The most distinctive residue of the target site was a phenylalanine, held in a loop directly after a histidine and a proline. It belonged to a Ricin B lectin domain-containing protein from Kibdelosporangium phytohabitans, a member of a fold family best known for binding sugars. Every structure described here, and every effect on binding, was predicted by computation from the modelled interface; nothing was measured.

Target sequence: MALGAAALVMTAGMANAADPAGRTIMSRDDSRCVHAVANTPAADVQVGACTVDDNSFRTVYYADAGNSEIRTASNLCVDGRAGRGGALEVQPCTGAASQRWNIVDDPATSHPFARLIKSAAHPGLVWDVHNHGAGSTVQLWDGIGGEHQSWIIARIAHPAS

The binder was a minibinder of 78 residues.

Starting binder sequence: MRLTPERDPDGPYGGYRASFPDREVVVEVRDPDDDYLYVHAHVQDPDGDLTVYPLRLPRAEVGDDPERIFLAALRRIA

Here is the predicted structure of the unmutated complex.
């Protein structure tokens, strides 16, 4: 995306690529989709039943840092500031390391589209559905190879019946 | 079109994949019950754009036959 004079005022680390189509983040454990519980700062991030409205997350990759923001449709950033055992939340995007993610292949499976979402701020922590997947809260937790830590980042679509 | 799905042995309930000239399709079998197979059909185009279809396939239609499972999934996402 190029813009004339406005491009000169963009902060360092402006995204090199944004996903224009929006995506869902779907748990491989039970097919629930990620969403913020409210469109307000500090709202928790949870998994729940998928809808087409869940195709609202955009990854924003920063080539100079080698990691990404994960943003809502309202341009809030998913933030792991609470650390291990803490719920993810949405916050205004600040560039803080707690809002930066490494999206990598899930080594626990040969599924070509399974991904871990790793915290840049907290080495070794990944997105994790609380209580080994039985809960709804998405938290940061140690990577243990469970399906409740494994995600499909894609446009979700429902076929015609 | 000729189709020979490859089995994916590392899925929790198994899965199938096939490459087409214009896309890659992966069907992952999830939590089956007595009446249905629950599957995720994944379609990646050459540009890397990925779509996932959560599907419910009647077991009466597909049984445990890998080719039937894959083709039933393809039919639903056509």
């Amino acid at each position: 995306m190029a813009l004339g004079a406005a491009a000169l005022v963009m902060t360092a680390g402006m995204a090199n690529a944004a996903d224009p189509a929006g995506r869902t983040i779907m748990s491989r454990d039970d097919s629930r989709c990620v969403h913020a519980v409210a469109n307000t700062p500090a709202a928790d991030v949870q998994v729940g039943a998928c809808t087409v409205d869940d195709n609202s997350f955009r990854t924003v990759y920063y080539a100079d840092a080698g990691n990404s923001e994960i943003r809502t449709a309202s341009n809030l950033c998913v933030d792991g500031r609470a650390g291990r055992g803490g719920a993810l939340e949405v916050q205004p995007c600040t560039g803080a390391a707690s809002q930066r993610w490494n999206i990598v292949d899930d080594p626990a499976t040969s599924h070509p589209f399974a991904r871990l979402i790793k915290s840049a701020a907290h080495p070794g922590l990944v997105w994790d559905v609380h209580n080994h997947g039985a809960g709804s809260t998405v938290q940061l937790w140690d990577g243990i190879g469970g399906e409740h830590q494994s995600w499909i980042i894609a446009r979700i679509a429902h076929p015609a019946s | 079109m000729r189709l020979t799905p490859e089995r994916d042995p590392d899925g929790p309930y198994g899965g199938y994949r096939a490459s087409f000239p214009d896309r890659e399709v992966v069907v992952e079998v999830r939590d089956p019950d007595d009446d249905y197979l629950y599957v995720h059909a994944h379609v990646q185009d050459p540009d890397g754009d990925l779509t996932v279809y959560p599907l419910r396939l009647p077991r009466a239609e597909v049984g445990d036959d890998p080719e039937r499972i894959f083709l039933a999934a393809l039919r639903r996402i056509a």

In the target, the phenylalanine was F113, next to H111 and P112. Beside this loop lay strands carrying the apolar residues M26, I152, A154 and I156, while R23, R28 and E147 supplied charge. In the starting model, binder strand 4 ran along the target strand containing R155: L50 and V52 made backbone-to-backbone hydrogen bonds there and set their side chains on apolar residues. Binder residues E28 and D49 formed salt bridges with target R28 and R23, respectively, and R30 paired with E147.

The first mutant carried L50E and V52I, both in strand 4. L50 had packed on F113 and A154, and V52 on M26, I152, A154 and I156. Following L50E and V52I, predicted binding to the target was greatly reduced. E50 kept F113 and gained a salt bridge with target R115, but lost A154; I52 lost I156, and binder V26 lost F113. Placing a charged side chain against an apolar patch was a likely cause. The starting design remained the current lead.

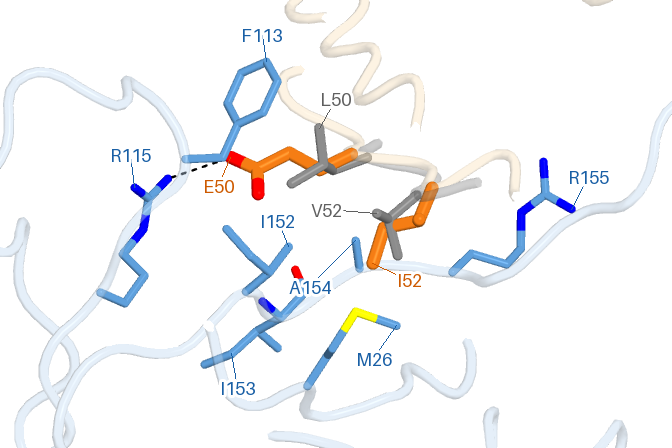
Close-up of L50E and V52I, with the old side chains in gray, the new ones in orange and target residues, including F113, A154 and R115, in blue. In every panel, a dashed line is a polar contact in that particular model; the text counts only contacts that most of the models share.

The next mutant combined V26I with V52I. V26, in strand 2, had packed on P112 and F113; V52 had the apolar contacts already described. Binding of the target by this binder after V26I and V52I was predicted to have deteriorated relative to the current lead. I26 kept both of its contacts, while I52 again lost I156. Elsewhere, R30 lost its salt bridge with E147 and H40 its hydrogen bond to S31, polar losses that may explain the result. The lead was unchanged.

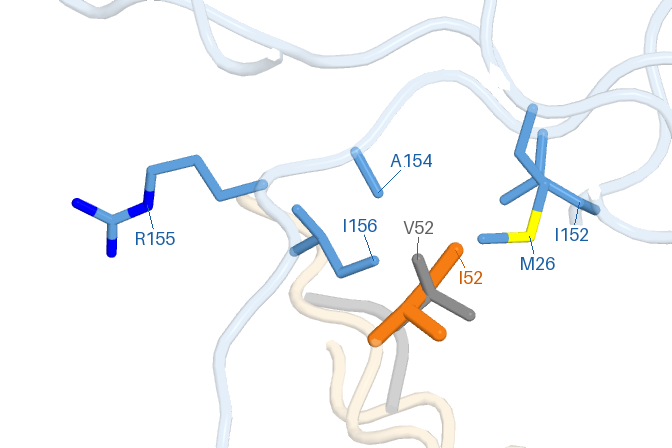
Close-up of V52I beside target residues M26, I152, A154 and I156.

R17I, E28D and L50F were then introduced together. R17 had packed on P112; E28 had bridged to R28 and both hydrogen-bonded to and packed on H111; L50 had covered F113 and A154. Once R17I, E28D and L50F were in the sequence, predicted affinity was far lower than that of the lead. The model gave no dependable placement of the binder, so no new contacts could be read. The larger phenylalanine may have fitted poorly at position 50, but the three mutations were not separated. None was kept.

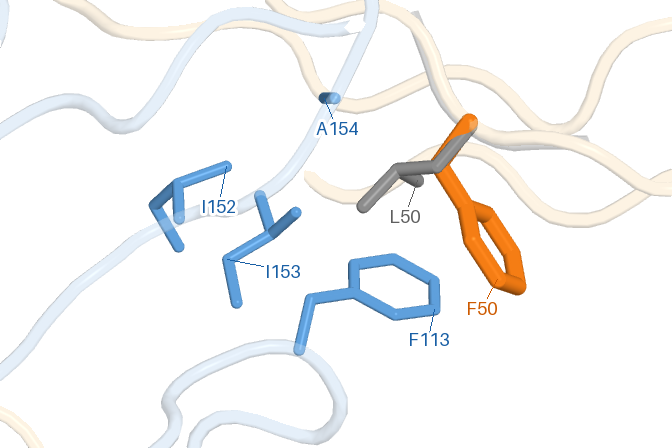
Close-up of L50F laid onto the earlier design's pose, near target residues F113, I152 and A154.

Another triple mutant held D49S, L50M and V52Y, all in strand 4. D49 had formed the salt bridge with R23, and L50 and V52 had provided the apolar packing. With the current lead as the baseline, D49S, L50M and V52Y markedly lowered predicted affinity for the target. Again the binder could not be placed reliably. Serine removed the negative charge opposite R23, one plausible contribution among three changes. The lead stayed as it was.

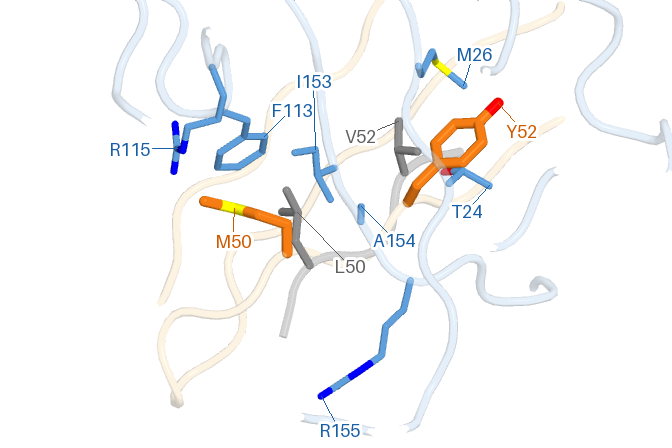
Close-up of L50M and V52Y, with target residues M26, F113 and A154 among those drawn.

Q44E and V52I formed the next mutant. Q44, in strand 3, had packed on F113, and V52 on its apolar group. Our calculations indicated that Q44E and V52I disfavored complex formation with the target, compared with the lead. E44 still lay against F113, and I52 lost I156. Away from the mutations, D8 lost its hydrogen bond to S110, E28 its packing on H111, and R30 its hydrogen bond to the backbone of R28. A negative charge probably suited the face of F113 less well than neutral glutamine. Neither mutation was kept.

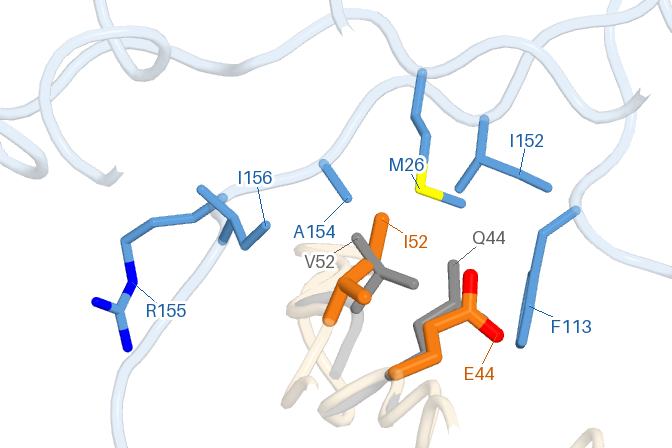
Close-up of Q44E and V52I around target residues F113, M26, I152 and I156.

In the following mutant, E28S was paired with Y53W. E28 had engaged R28 and H111; Y53, in strand 4, had packed on A157. Following E28S and Y53W, predicted binding to the target was reduced relative to the lead. S28 had no lasting contact, whereas W53 still packed on A157. The binder moved on the target: E24 reached P112, R30 packed on S31 and D45 bridged to R155, but the D8 bond to S110 and the R30 bond to the backbone of R28 were lost. Removing the acidic partner of R28 was a plausible cause. The lead did not change.

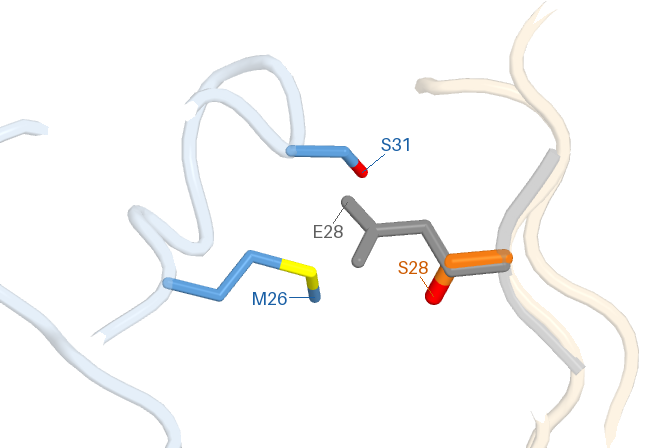
Close-up of E28S near target residues M26 and S31, with the old binder laid onto the new pose.

Two loop mutations, E6V and D10A, came next. E6 had made no lasting contact, while D10 had packed on T109 and hydrogen-bonded to S110. Binding of the target by this binder after E6V and D10A was predicted to have improved over the lead. V6 now packed on H111 and A10 on R28, and the backbone of R7 hydrogen-bonded to T109 and S110. These gains outweighed, in the prediction, the loss of hydrogen bonds from D8 to S110 and from E28 to H111. The apolar contact of V6 may have helped, though the pair was not separated. Both mutations were carried forward in the new lead.

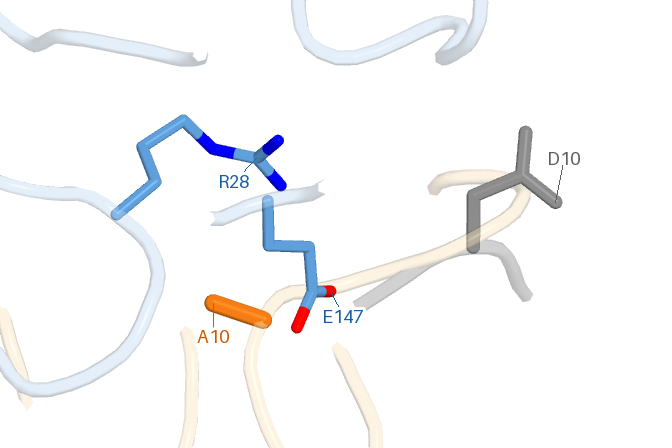
Close-up of D10A near target residues R28 and E147, with the old binder laid onto the new pose.

On this lead, L50V and Y53M were tested. L50 packed on F113 and A154, and Y53 on A157 and P159. Once L50V and Y53M were in the sequence, predicted affinity was lower than the lead's. V50 nevertheless kept every contact of L50, including the backbone bond with R155, and M53 even added H158. The contacts therefore did not explain the decline. Both positions reverted.

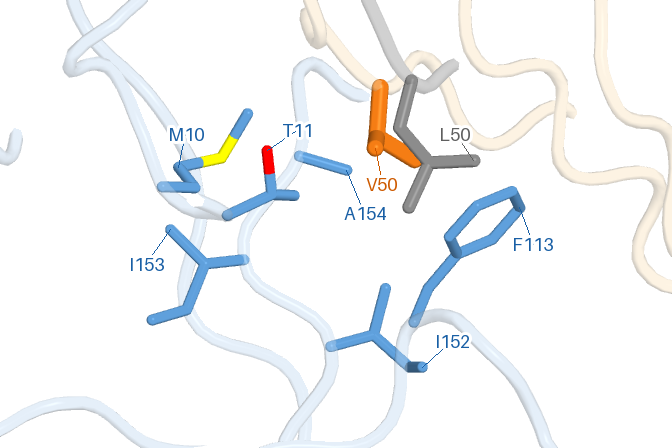
Close-up of L50V, with target residues F113, I152 and A154 among those drawn.

E28V and H40S followed. In the lead, E28 bridged to R28 and packed on H111, while H40, in strand 3, packed on M26. With the current lead as the baseline, E28V and H40S kept predicted affinity for the target at about the same level. V28 touched H111 only lightly, and S40 made slight contact with M26 and S31. H42 gained packing on M26 and a hydrogen bond to H111, and V52 regained M26; R7 lost its backbone bond with S110, and A10 its packing on R28. Gains and losses may have offset each other. The lead was retained.

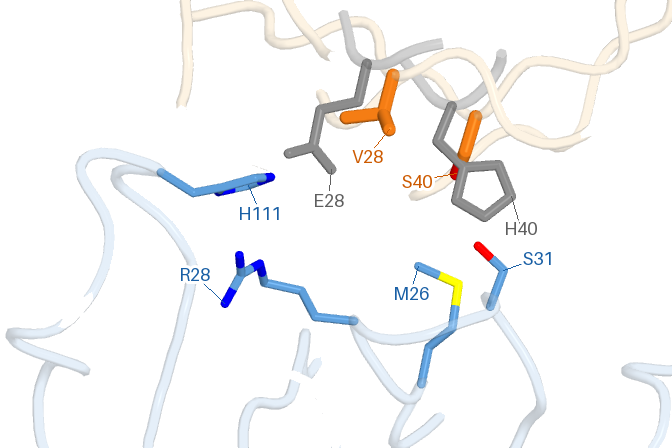
Close-up of E28V and H40S, with target residues M26, R28, S31 and H111.

The next mutant joined V6N in the loop to V52F in strand 4. V6 had packed on H111, and V52 on A154 and I156. Our calculations indicated that V6N and V52F disfavored complex formation with the target, compared with the lead. N6 kept only a light touch on H111; F52 reached M26 and I156 but lost A154. New hydrogen bonds from D8 to T109 and from E28 to H111 did not compensate for R7's lost backbone bonds and A10's lost packing. Polar asparagine probably suited the V6 contact poorly. The lead stood.

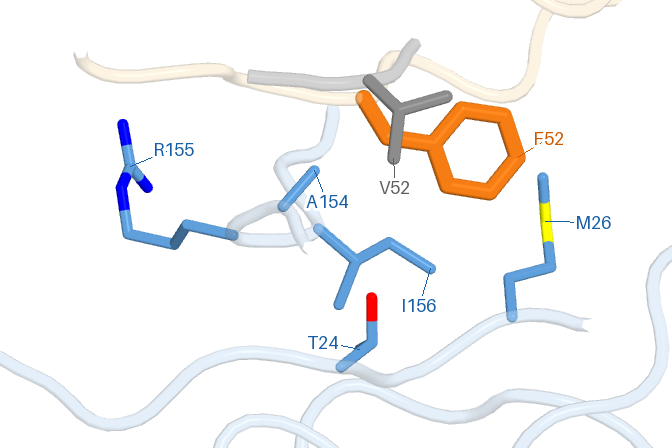
Close-up of V52F beside target residues M26, A154 and I156.

E24D, E28A and D49Q were then combined. E24 had touched F113 only lightly, E28 had bridged to R28 and packed on H111, and D49 had bridged to R23. Following E24D, E28A and D49Q, predicted binding to the target was greatly reduced relative to the lead. D24 kept its light contact, A28 had none that lasted, and Q49 brushed R23 and R155. A10 lost R28, T51 lost R155, and D8 came near the like-charged E147. Removal of two acidic partners for target arginines was the likeliest explanation. No mutation was kept.

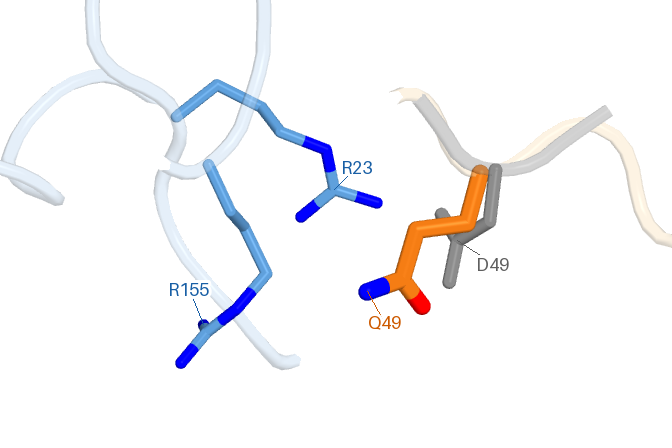
Close-up of D49Q with target residues R23 and R155.

A further mutant carried R7Y, L50K and P54R. The backbone of R7 had hydrogen-bonded to T109 and S110, L50 had packed on F113 and A154, and P54 on I156 and H158. Binding of the target by this binder after R7Y, L50K and P54R was predicted to have deteriorated from the lead. Y7 kept a backbone bond to S110; K50 retained its packing but came close to target R115, and R54 packed on C50 of the target instead. The E28 salt bridge with R28 was lost, as were packing by A10 and R17. Like charge between K50 and R115 may have contributed. The lead was unchanged.

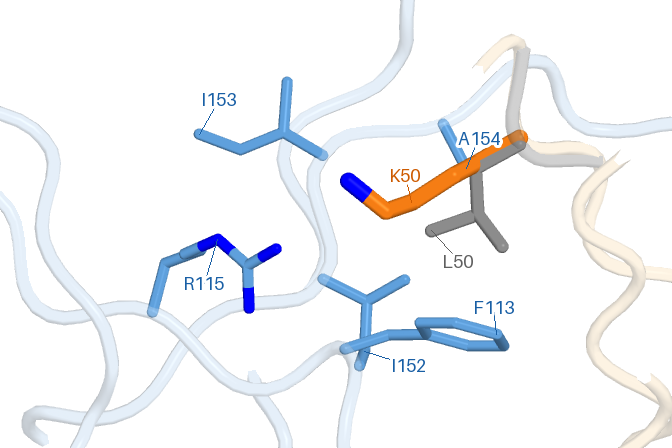
Close-up of L50K with target residues F113, R115 and A154.

H40S returned, now with R76L. H40 had packed on M26, and R76, in the helix, had lightly touched P159. Once H40S and R76L were in the sequence, predicted affinity was higher than the lead's. S40 made light contact with M26 and S31, and L76 still only grazed P159. H42 gained a hydrogen bond to H111 and V52 packed on M26, as they had when S40 was paired with V28. The smaller serine may have left room for these contacts, although the share due to R76L was unknown. Both mutations entered the new lead.

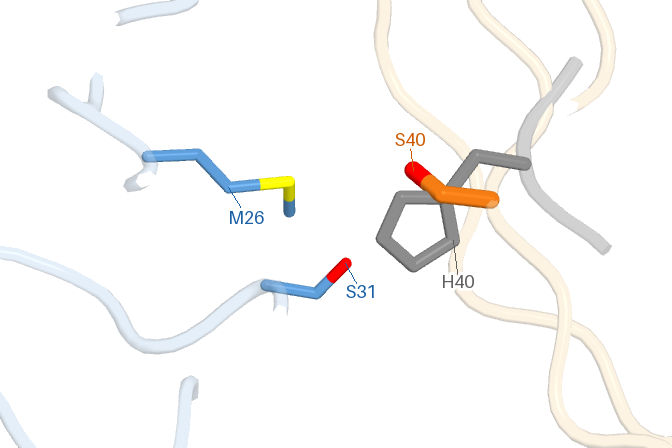
Close-up of H40S near target residues M26 and S31.

V26A and D49L were tried on that lead. V26 packed on H111, P112 and F113; D49 now touched R23 only lightly. With the current lead as the baseline, V26A and D49L lowered predicted affinity for the target. A26 remained against all three loop residues, L49 lightly touched R23 and R155, and R17 gained a hydrogen bond to the backbone of S110. Loss of negative charge near two arginines may have mattered. Neither mutation was retained.

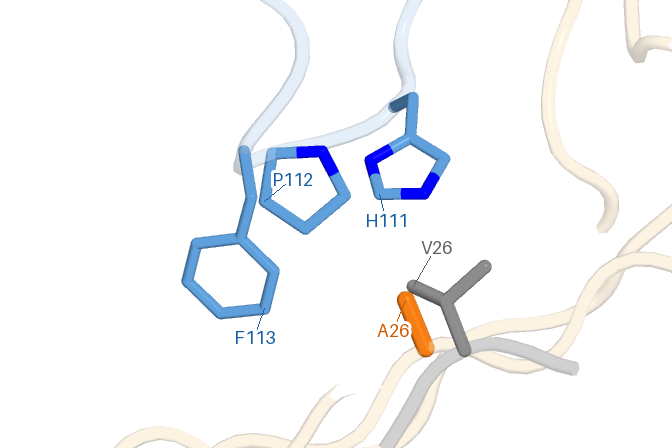
Close-up of V26A against target residues H111, P112 and F113.

The next mutant contained T4I, R7D and V52I. T4 and R7 had no lasting contacts in this lead, while V52 packed on M26, I152, A154 and I156. Our calculations indicated that T4I, R7D and V52I favored complex formation with the target, relative to the lead. D7 formed a salt bridge with R28, hydrogen-bonded to T109 and S110 and packed on T109, despite lying near the like-charged E147. I52 kept all of V52's contacts, and I4 remained without any. An acid close to R28 was the clearest chemical gain, but the mutations were not separated. All three joined the lead.

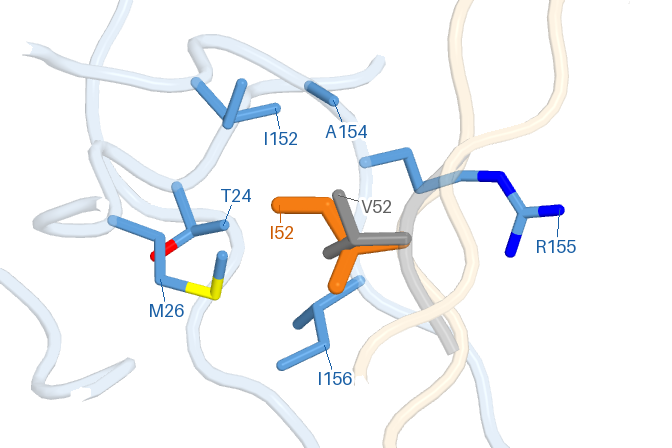
Close-up of V52I with target residues M26, I152, A154 and I156.

L50Y and P54F placed two aromatic residues in strand 4. L50 had packed on F113 and A154, and P54 on I156. Following L50Y and P54F, predicted binding to the target was greatly reduced compared with the lead. No trustworthy arrangement of the complex emerged. The added bulk may have been hard to accommodate, but its effect could not be assigned to either position. The lead remained.

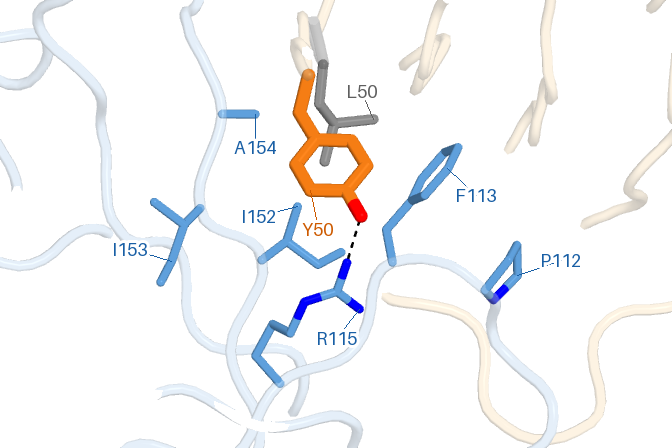
Close-up of L50Y, with target residues P112, F113 and A154 among those drawn.

V26A was next combined with I52F. V26 had packed on the H111–F113 loop, and I52 on M26, I152, A154 and I156. Binding of the target by this binder after V26A and I52F was predicted to have remained comparable to the lead's. A26 kept its contacts; F52 held M26 and I156 and added target C50, but lost I152 and A154. S40 hydrogen-bonded to S31 and Y53 packed on H158, whereas H42 lost H111. These changes may have balanced. The lead was not replaced.

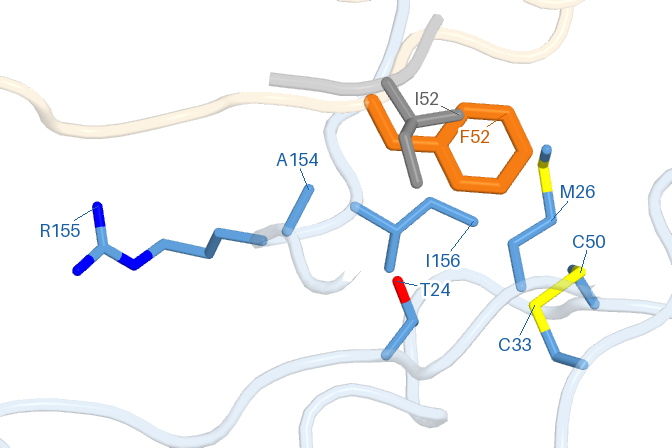
Close-up of I52F, with target residues M26, C50, A154 and I156 among those drawn.

D7E and Y53N were introduced together. D7 had engaged R28, T109 and S110, and Y53 had packed on A157. Once D7E and Y53N were in the sequence, predicted affinity was far lower than the lead's. The predicted complex was too uncertain to yield contacts. Glutamate preserved the charge but was longer, which may have suited the loop less well; polar N53 could equally have contributed. Both mutations were dropped.

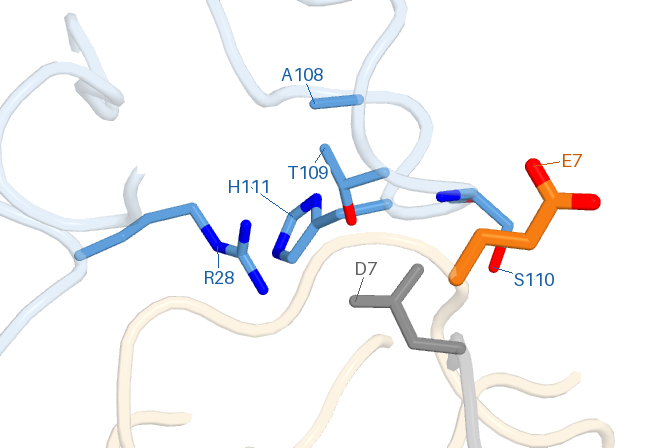
Close-up of D7E laid onto the earlier design's pose, near target residues R28, T109 and S110.

The last mutant carried H42K and L76E. H42 had packed on M26, H111, F113 and I152 and hydrogen-bonded to H111; L76 had grazed P159. With the current lead as the baseline, H42K and L76E lowered predicted affinity for the target. K42 kept only F113 and I152, and E76 still touched P159 lightly. E28 gained a hydrogen bond to H111 but lost its salt bridge with R28. Lysine's charge probably suited this largely apolar pocket less well than histidine. Neither mutation was kept.

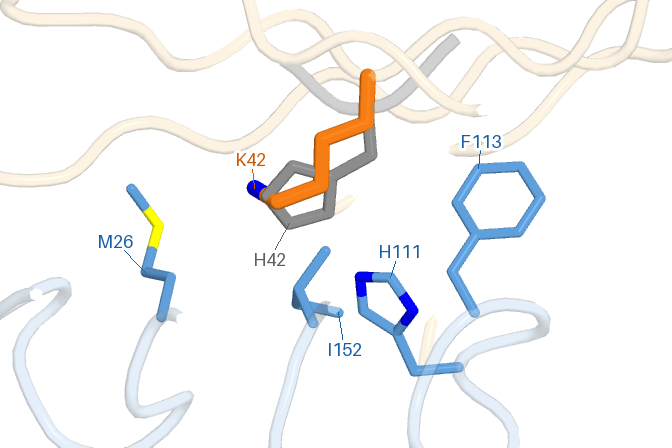
Close-up of H42K with target residues M26, H111, F113 and I152.

The best design was therefore the lead carrying T4I, E6V, R7D, D10A, H40S, V52I and R76L, with predicted binding far stronger than that of the starting binder.

Final binder sequence: MRLIPVDDPAGPYGGYRASFPDREVVVEVRDPDDDYLYVSAHVQDPDGDLTIYPLRLPRAEVGDDPERIFLAALRLIA

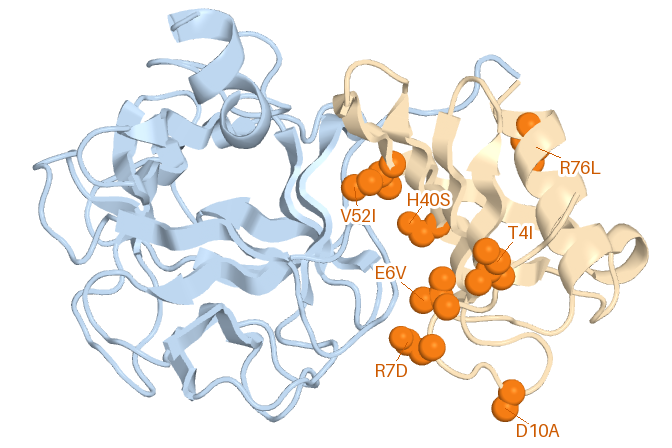
The whole final complex, with the target in pale blue, the binder in pale orange and the side chains that differ from the start shown as orange spheres.

Overall, the predictions favored an apolar strand 4 bonded through its backbone to R155 and A157 of the target. Leucine was the preferred residue at position 50, against F113 and A154: charged, aromatic and other apolar replacements all accompanied weaker predicted binding, though never alone. Position 52 favored a branched apolar side chain. Isoleucine occurred in both weaker and stronger mutants, so its own effect was unresolved, and phenylalanine was at best neutral. Y53 was also best left in place, since each replacement came with a decline.

Around the loop, the predictions favored valine at position 6 for H111, aspartate at 7 for R28, T109 and S110, and histidine at 42 for H111 and F113. An apolar residue at 26 and neutral glutamine at 44 suited the same surface. E28 offered a negative charge to R28, yet E28V alongside H40S was neutral, so this preference was not absolute. An acid at position 49 was favored near R23, while serine at 40 appeared useful beside M26 and S31, most clearly in company with R76L. For this target, the predictions advised against charge on the apolar patch, added positive charge near R115, and bulky aromatic residues at position 50.